# A nanobody against head completion protein gp16

A tyrosine stands on a strand of our target, with an arginine nearby, offering a binder both an aromatic ring and a hydroxyl group. The target is head completion protein gp16, from an unclassified Caudoviricetes phage, and the binder is a nanobody. Every structure and binding outcome here is computed, and none has been measured.

Target sequence: MYEEFPDVITFQSYVEQSNGEGGKTYKWVDEFTAAAHVQPISQEEYYKAQQLQTPIGYNIYTPYDDRIDKKMRVIYRGKIVTFIGDPVDLSGLQEITRIKGKEDGAYVG

Starting nanobody: EVQLVESGGGLVQPGGSLRLSCAASGRTDNIDSLGWYRQAPGKGRELVAGIVVILGYPGYADSVKGRFTISRDNAKNTLYLQMNSLRPEDTAVYYCAFDILDLSSGDFPNEYYWGQGTLVTVSS

This is the structural model for those sequences.
């Protein structure tokens, strides 16, 4: 039950890109990686979510980092995970951030 | 449907010790975190010590590190705060709180439960 941070996640931001030709494009770019504990809700909850047409959920625990913003997204094991609400300083002691997220497709890079 | 009852507060001299207890009853599955908070007269409520369950080790506010120890007895469903080397500035109402994940909602929100508080007075 109790574990350190065995997973690795990448936080991405959606930023304007210059292509050198005067056009505007926007891309998700890597901001930083972090150690994390990524806990899916459960396989049973996954099937219930599919029947109710809701995305599957994750609780993500990672060392406190005030750069984390709900406008970012998380890449975890080739999956895109988007935030449900703001990240939370779980203890209030600036030790652990809890992120609630929903799976939002595969990440192709 | 979770009820928390604190006990162990009282009057103590500076340098003394107290041990607070928080007995939990009801549905305590899926606890995400649990901790002790305090509120001094005229101040806001602040976290004193907490346990993030997935980590398994406690965290402390700087003002109490080395003096206070939080611990949990899972068999008795009880949270403790051992307070040593007490100072007058530790005077406050102390509350326990449990942060419990609700899996019945599609957004799986966390619900916070609070006890009624127990008064600790540190006075010479």
């Amino acid at each position: 039950m109790y574990e350190e941070f065995p997973d690795v996640i990448t936080f991405q931001s959606y930023v304007e890109q210059s292509n050198g030709e005067g056009g505007k494009t926007y891309k998700w770019v890597d901001e930083f990686t972090a150690a994390a504990h990524v806990q899916p809700i459960s396989q049973e909850e996954y099937y219930k979510a599919q029947q109710l047409q809701t995305p599957i959920g994750y609780n993500i625990y990672t060392p406190y980092d005030d750069r984390i913003d709900k406008k970012m997204r998380v890449i975890y094991r080739g999956k895109i995970v988007t935030f449900i609400g703001d990240p939370v300083d779980l203890s209030g002691l600036q030790e652990i951030t809890r992120i609630k997220g929903k799976e939002d497709g595969a990440y192709v890079g | 449907e979770v009820q928390l009852v604190e006990s162990g507060g009282g009057l103590v001299q500076p340098g003394g010790s107290l041990r607070l207890s928080c007995a939990a009853s009801g549905r305590t599955d899926n606890i995400d975190s649990l901790g002790w908070y305090r509120q001094a007269p005229g101040k806001g409520r602040e976290l004193v010590a907490g346990i993030v369950v997935i980590l398994g080790y406690p965290g402390y506010a700087d003002s109490v590190k080395g003096r206070f120890t939080i611990s949990r007895d899972n068999a008795k469903n009880t949270l403790y705060l051992q307070m040593n080397s007490l100072r007058p500035e530790d005077t406050a109402v102390y509350y326990c709180a449990f942060d419990i994940l609700d899996l019945s909602s599609g957004d799986f929100p966390n619900e916070y439960y609070w006890g009624q508080g127990t008064l600790v007075t540190v006075s010479s």

Numbering runs sequentially along each chain and follows no antibody scheme. The tyrosine is the target's Tyr61, and the arginine is its Arg98. Mutations are always in the binder, and each mutant is compared with the parent, the best design so far.

## CDR3 and CDR1 on the target's strands

What happens with leucine in place of Phe108 and methionine in place of Tyr112? Phe108 rests on the target's Ile41, Gly57, Tyr58, Ile84 and Lys100, with a backbone hydrogen bond to that lysine, while Tyr112 only grazes Arg98. Predicted affinity decreases, and the mutant has no reliable placement on the target. Losing the well-engaged ring at 108 is the likelier cause, though the mutations are not separated.

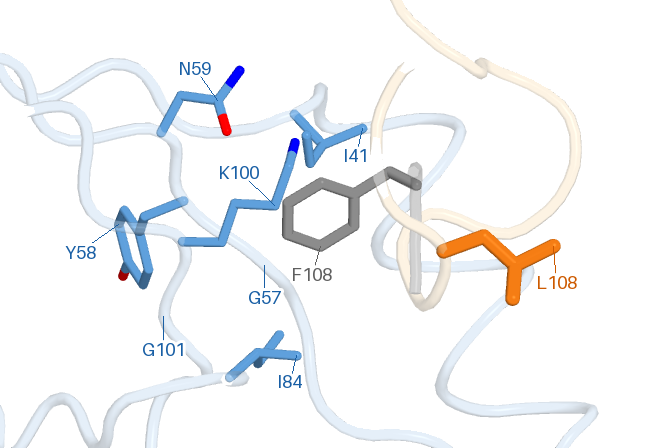
Leucine in place of Phe108, laid onto the parent's pose near the target's Ile41, Tyr58, Ile84 and Lys100, with the old side chain gray, the new one orange and target residues blue. Dashes in these pictures mark polar contacts in a single prediction; the description keeps to bonds found in a majority of the models.

What about tryptophan in place of Phe108, together with glutamate in place of Asp32? The aspartate hydrogen-bonds to the target's Tyr61 and forms a salt bridge with Arg98. This pair is predicted to strengthen binding, and the mutant becomes the parent. Glu32 keeps those links, packs against both partners and reaches the target's Asn59, although the binder's Asp99 loses its bridge to Arg98. Trp108 covers much of the same patch, trading Tyr58 and Lys100 packing for Lys102. Longer reach, a broader ring or both may be responsible.

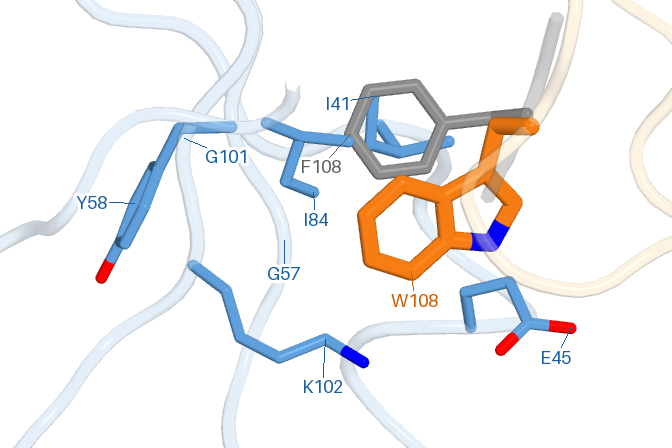
Tryptophan in place of Phe108, beside the target's Ile41, Gly57, Ile84 and Lys102.

Suppose we put tyrosine in place of Ile54, which lies against the target's His37, Gln39 and Tyr61, and leucine in place of Trp108, which covers Ile41 and Ile84? Predicted affinity decreases sharply, and no dependable complex emerges. Leucine at 108 has now appeared in both unsettled mutants, but a bulky tyrosine could also crowd position 54.

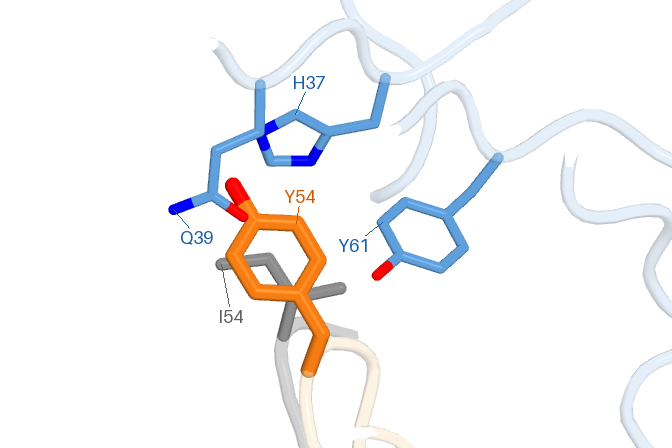
Tyrosine in place of Ile54, near the target's His37, Gln39 and Tyr61.

## Around the target's Tyr61 and Leu90

Val52, in CDR2, sits against the target's Tyr61 and Leu90. How does serine in place of Val52 fare? It is predicted to impair binding severely, leaving the binder's position uncertain. A small polar side chain probably cannot fill the greasy space between a ring and a leucine.

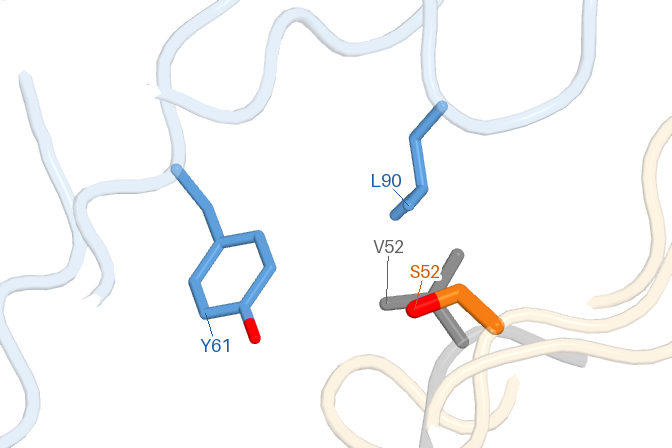
Serine in place of Val52, near the target's Tyr61 and Leu90.

Now consider aspartate in place of Glu32, which engages the target's Asn59, Tyr61 and Arg98, with alanine in place of Asn110, which hydrogen-bonds to Arg98 and Lys100. What should we expect? Predicted affinity hardly moves, and the parent stays. Asp32 still holds Tyr61 and Arg98, while Ala110 only brushes the arginine. Trp108 loses its backbone bond, but the binder's Asp99 regains its salt bridge and its Leu103 backbone finds the target's Gln43, so gains may offset losses.

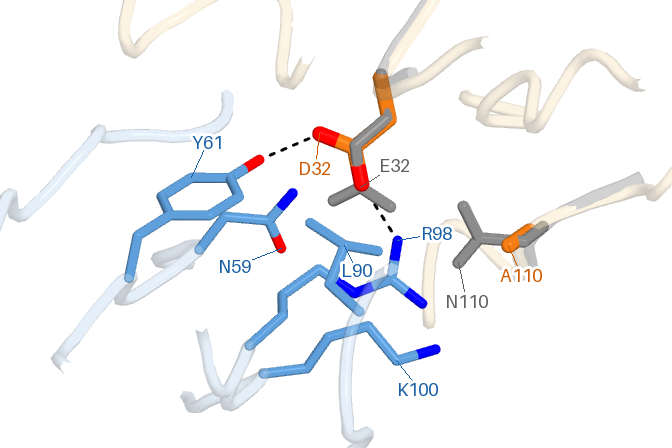
Aspartate in place of Glu32 and alanine in place of Asn110, with the target's Asn59, Tyr61, Arg98 and Lys100.

Back between the target's Tyr61 and Leu90, what does isoleucine in place of Val52 do? Predicted affinity increases, and we carry this mutation forward. Ile52 keeps both partners and extends to the target's Ile96. Elsewhere, the binder's Leu55 meets Tyr61, and Trp108 hydrogen-bonds to the target's Asn59 and packs on Lys100. The extra carbon seems to fill a hydrophobic gap and seat the binder more snugly.

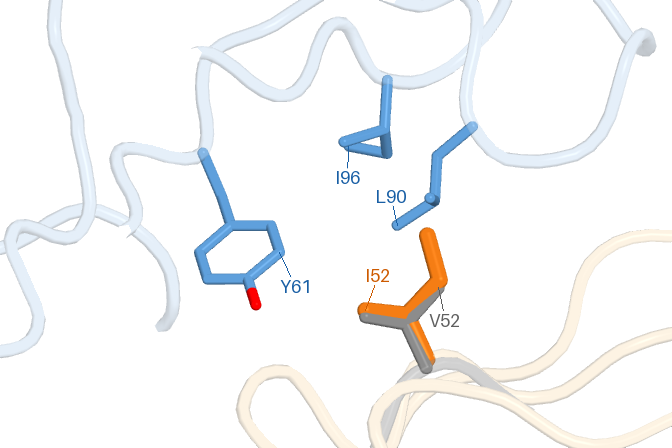
Isoleucine in place of Val52, among the target's Tyr61, Leu90 and Ile96.

What if we exchange isomers, with leucine in place of Ile52 and isoleucine in place of Leu103? The old residues touch the target's Tyr61, Leu90 and Ile96, and its Ile41, respectively. The combination is predicted to weaken binding. Ile103 still meets Ile41, but Leu52 misses Ile96. Also gone are the contacts from Glu32 to Leu90, Leu55 to Tyr61 and Trp108 to Asn59, which suggests a subtly poorer fit.

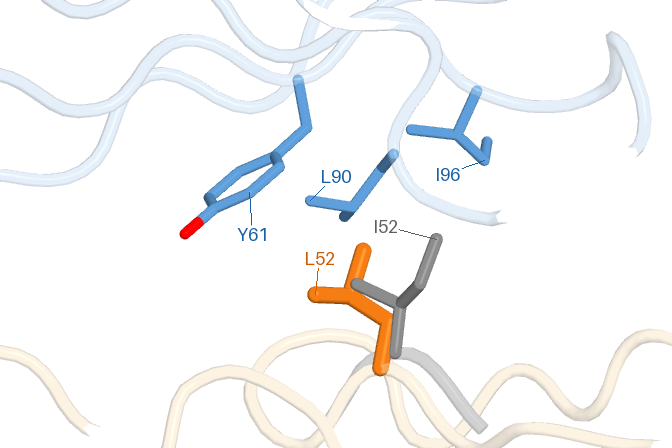
Leucine in place of Ile52, with the target's Tyr61, Leu90 and Ile96.

And leucine in place of Ile52 alone, against the same target residues? Predicted affinity again decreases. This time Leu52 does reach Ile96, yet the same contacts elsewhere disappear. Shape therefore seems to matter here: isoleucine, like valine, branches close to the backbone, whereas leucine branches farther out.

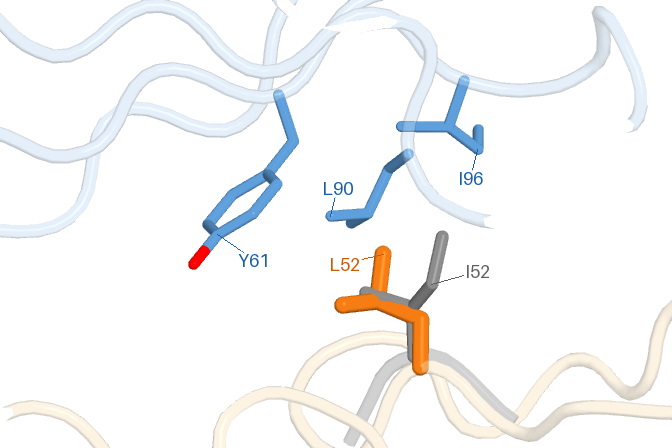
Leucine in place of Ile52 as a single mutation, beside the target's Tyr61, Leu90 and Ile96.

## The CDR3 loop and its neighbours

Asp107 packs on the target's Ile84 and, in the starting design, formed a salt bridge with Lys102. What follows from glutamine in place of Asp107? The mutation is predicted to weaken binding greatly. Gln107 merely skims the target's Lys100, Trp108 loses Asn59 and Lys102, and Asn110 loses its bond to Arg98. A short acidic side chain may suit this lysine-rich edge and help hold the loop in shape.

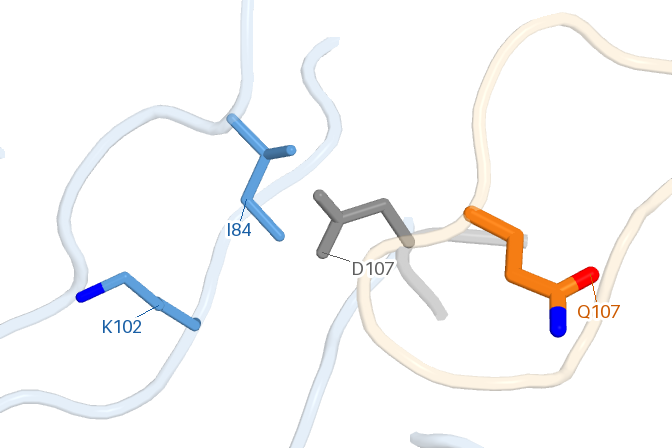
Glutamine in place of Asp107, near the target's Ile84 and Lys102.

Leu101 makes only faint contact with the target's Asn59 and Lys100. How about glutamine in place of Leu101? It is predicted to improve binding, giving us a new parent. Gln101 hydrogen-bonds to Asn59, which Glu32 releases. New backbone bonds link the binder's Leu103 and Ser105 to the target's Gln43, and its Asp107 to Lys100. An amide probably suits these polar surroundings better than leucine and helps the loop settle.

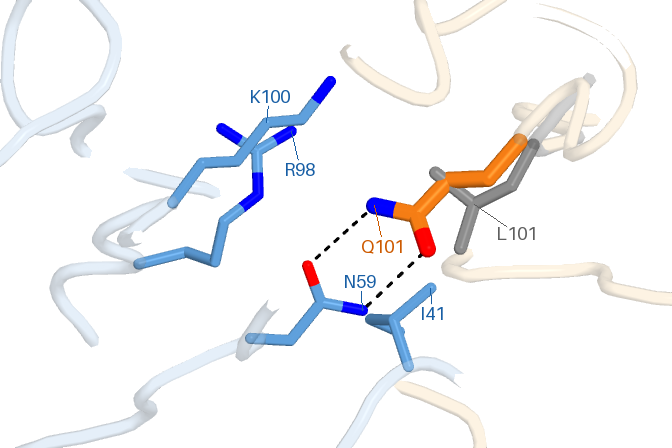
Glutamine in place of Leu101, with the target's Ile41, Asn59, Arg98 and Lys100.

On this parent, what comes of aspartate in place of Glu32 plus isoleucine in place of Leu103? Glu32 contacts the target's Tyr61, Leu90 and Arg98, and the Leu103 backbone bonds to Gln43. Predicted affinity decreases steeply. Asp32 retains Tyr61 and Arg98 but not Leu90, and Ile103 packs on Ile41 while the loop's bonds to Gln43 vanish. Since aspartate was tolerated in an earlier pairing, a disturbed loop is a plausible cause, but neither mutation is isolated.

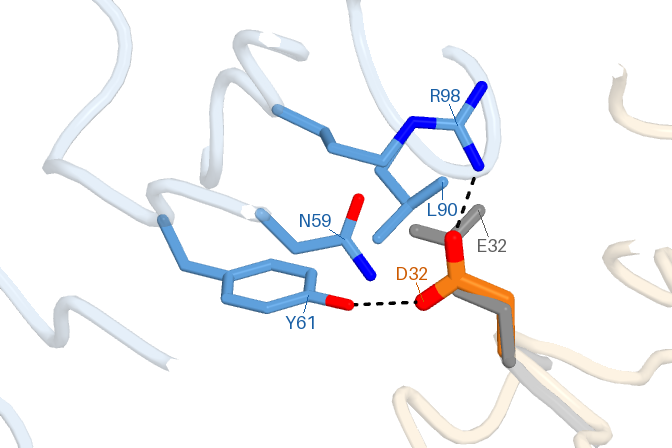
Aspartate in place of Glu32, beside the target's Tyr61, Leu90 and Arg98.

Over in CDR2, what is the effect of valine in place of Ile54, against the target's His37, Gln39 and Tyr61? Predicted affinity is essentially unchanged, so isoleucine remains. Val54 keeps His37 and Tyr61, and the lost contact with Gln39 apparently counts for little.

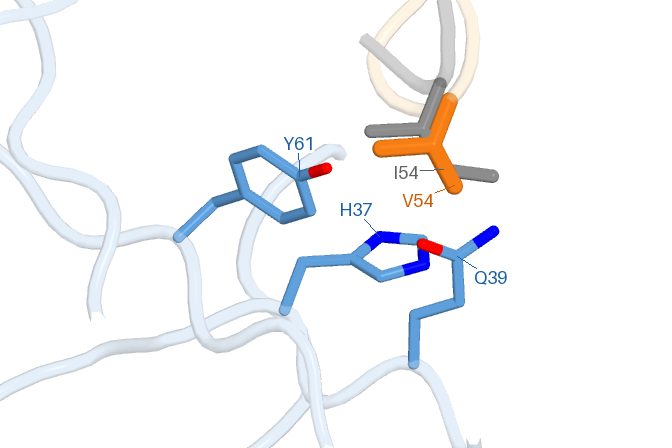
Valine in place of Ile54, near the target's His37, Gln39 and Tyr61.

Trp108 now spreads over the target's Ile41, Gly57, Tyr58, Ile84 and Lys100 and hydrogen-bonds to Asn59. What would methionine in place of Trp108 do? It is predicted to impair binding heavily. Met108 keeps only the backbone bond to Lys100, while the loop loses Gln43 and Asp107 leaves Ile84. A flexible hydrophobic chain seems a poor substitute for a broad, rigid ring.

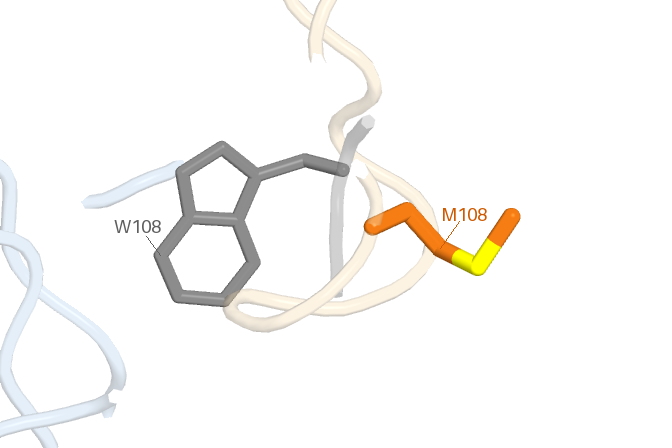
Methionine in place of Trp108, with the parent binder laid onto the mutant's pose.

Then what about asparagine in place of Trp108, a polar group for that same patch and the target's Asn59? Here too, predicted affinity decreases by a wide margin. The binder shifts, Asn108 holds only the backbone bond, and the same neighbouring contacts go. The likely need is for a large flat surface, which a small amide cannot supply.

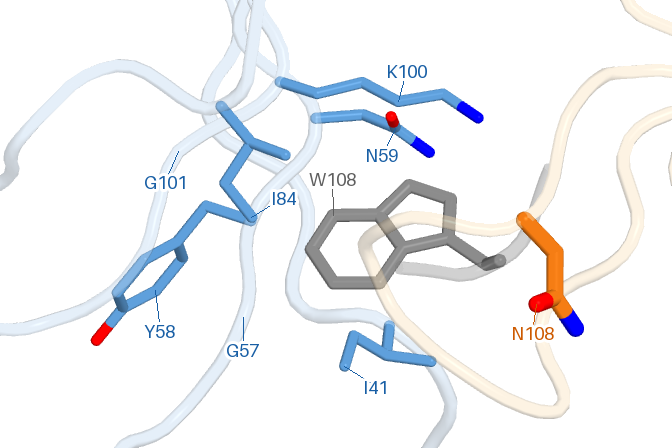
Asparagine in place of Trp108, near the target's Ile41, Tyr58, Asn59, Ile84 and Lys100.

## The margins of the site

Neither Ser33 nor Pro58 touches the target consistently in this parent. What happens with lysine in place of Ser33 and threonine in place of Pro58? Together they are predicted to strengthen binding, and both are kept. Lys33 packs on the target's Leu90 and hydrogen-bonds to the backbone of Leu90 and Ser91, while the binder's Ile52 and Tyr57 also meet Ser91. Lysine's reach to that loop offers an explanation, but Thr58, still without a steady partner, could contribute by reshaping CDR2.

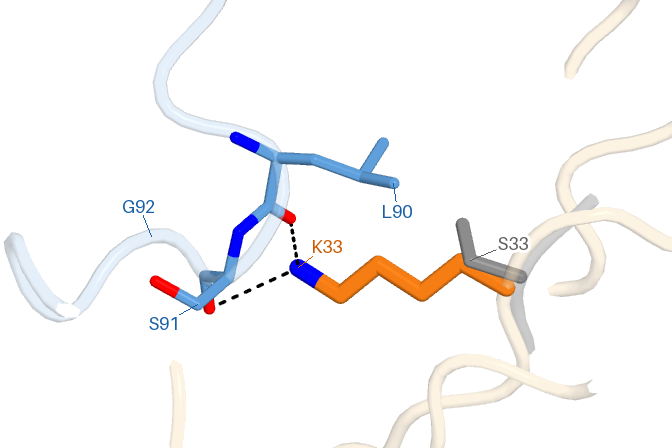
Lysine in place of Ser33, beside the target's Leu90, Ser91 and Gly92.

Asn110 hydrogen-bonds to the target's Arg98 and Lys100, so how does leucine in place of Asn110 compare? Binding is predicted to stay about the same, and the parent stands. Leu110 scarcely reaches either partner, and Lys33 stops packing on Leu90. As the alanine mutant also suggested, these hydrogen bonds may add little, perhaps because water can replace them.

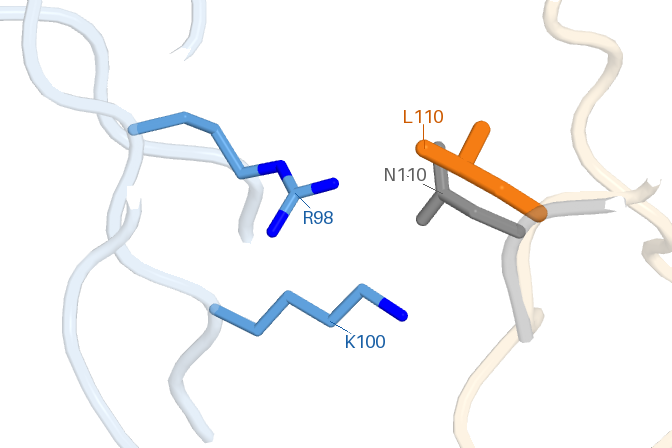
Leucine in place of Asn110, near the target's Arg98 and Lys100.

Leu55 nestles among the target's Glu4, Phe5, His37, Tyr61 and Ile96. What do you expect from lysine in place of Leu55? Predicted affinity decreases. Lys55 keeps His37 and bonds to the backbone of the target's Glu3, but gives up the other packing, and Lys33 loses its bond to Ser91. A polar link probably cannot repay the lost hydrophobic contact.

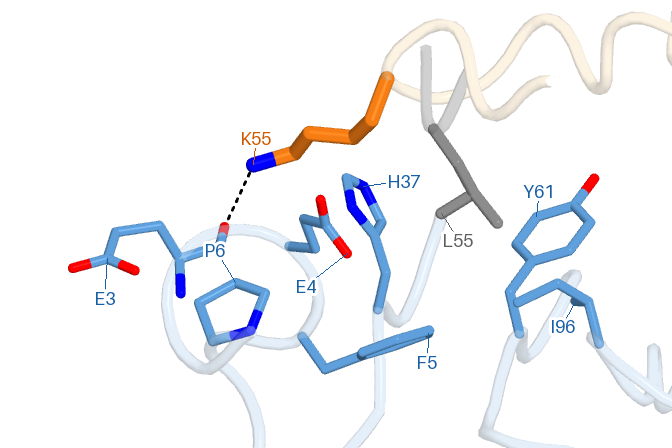
Lysine in place of Leu55, with the target's Glu3, Glu4, Phe5, His37, Tyr61 and Ile96.

## What the target asks of a binder

The best design carries Glu32, Lys33, Ile52, Thr58, Gln101 and Trp108. Its interface is confidently modelled, and its predicted affinity is far above that of the start.

Final nanobody: EVQLVESGGGLVQPGGSLRLSCAASGRTDNIEKLGWYRQAPGKGRELVAGIIVILGYTGYADSVKGRFTISRDNAKNTLYLQMNSLRPEDTAVYYCAFDIQDLSSGDWPNEYYWGQGTLVTVSS

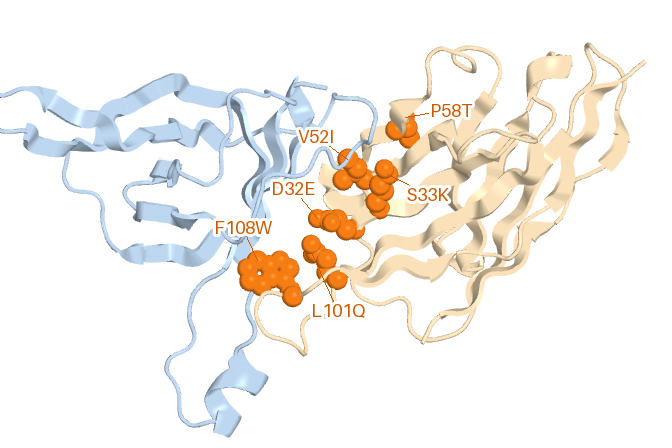
The final complex, with the target pale blue, the binder pale orange and side chains that differ from the start as orange spheres.

The predictions favor a large aromatic at binder position 108, over the target's Ile41, Gly57 and Ile84. They also favor a hydrophobic CDR2, with isoleucine at 52 by the target's Leu90 and Ile96, isoleucine or valine at 54, and leucine at 55 by its Phe5 and Tyr61.

Around this core, they favor an acid at 32 for the target's Tyr61 and Arg98, glutamine at 101 for Asn59, and aspartate at 107 near Lys102. Lysine at 33 reaches the Leu90 loop, though it was tried only with Thr58. Leucine is the safer choice at 103, where the backbone meets Gln43, while position 110 looks tolerant.

The changes to avoid, on these predictions, are giving up the ring at 108, serine or leucine at 52, lysine at 55 and glutamine at 107.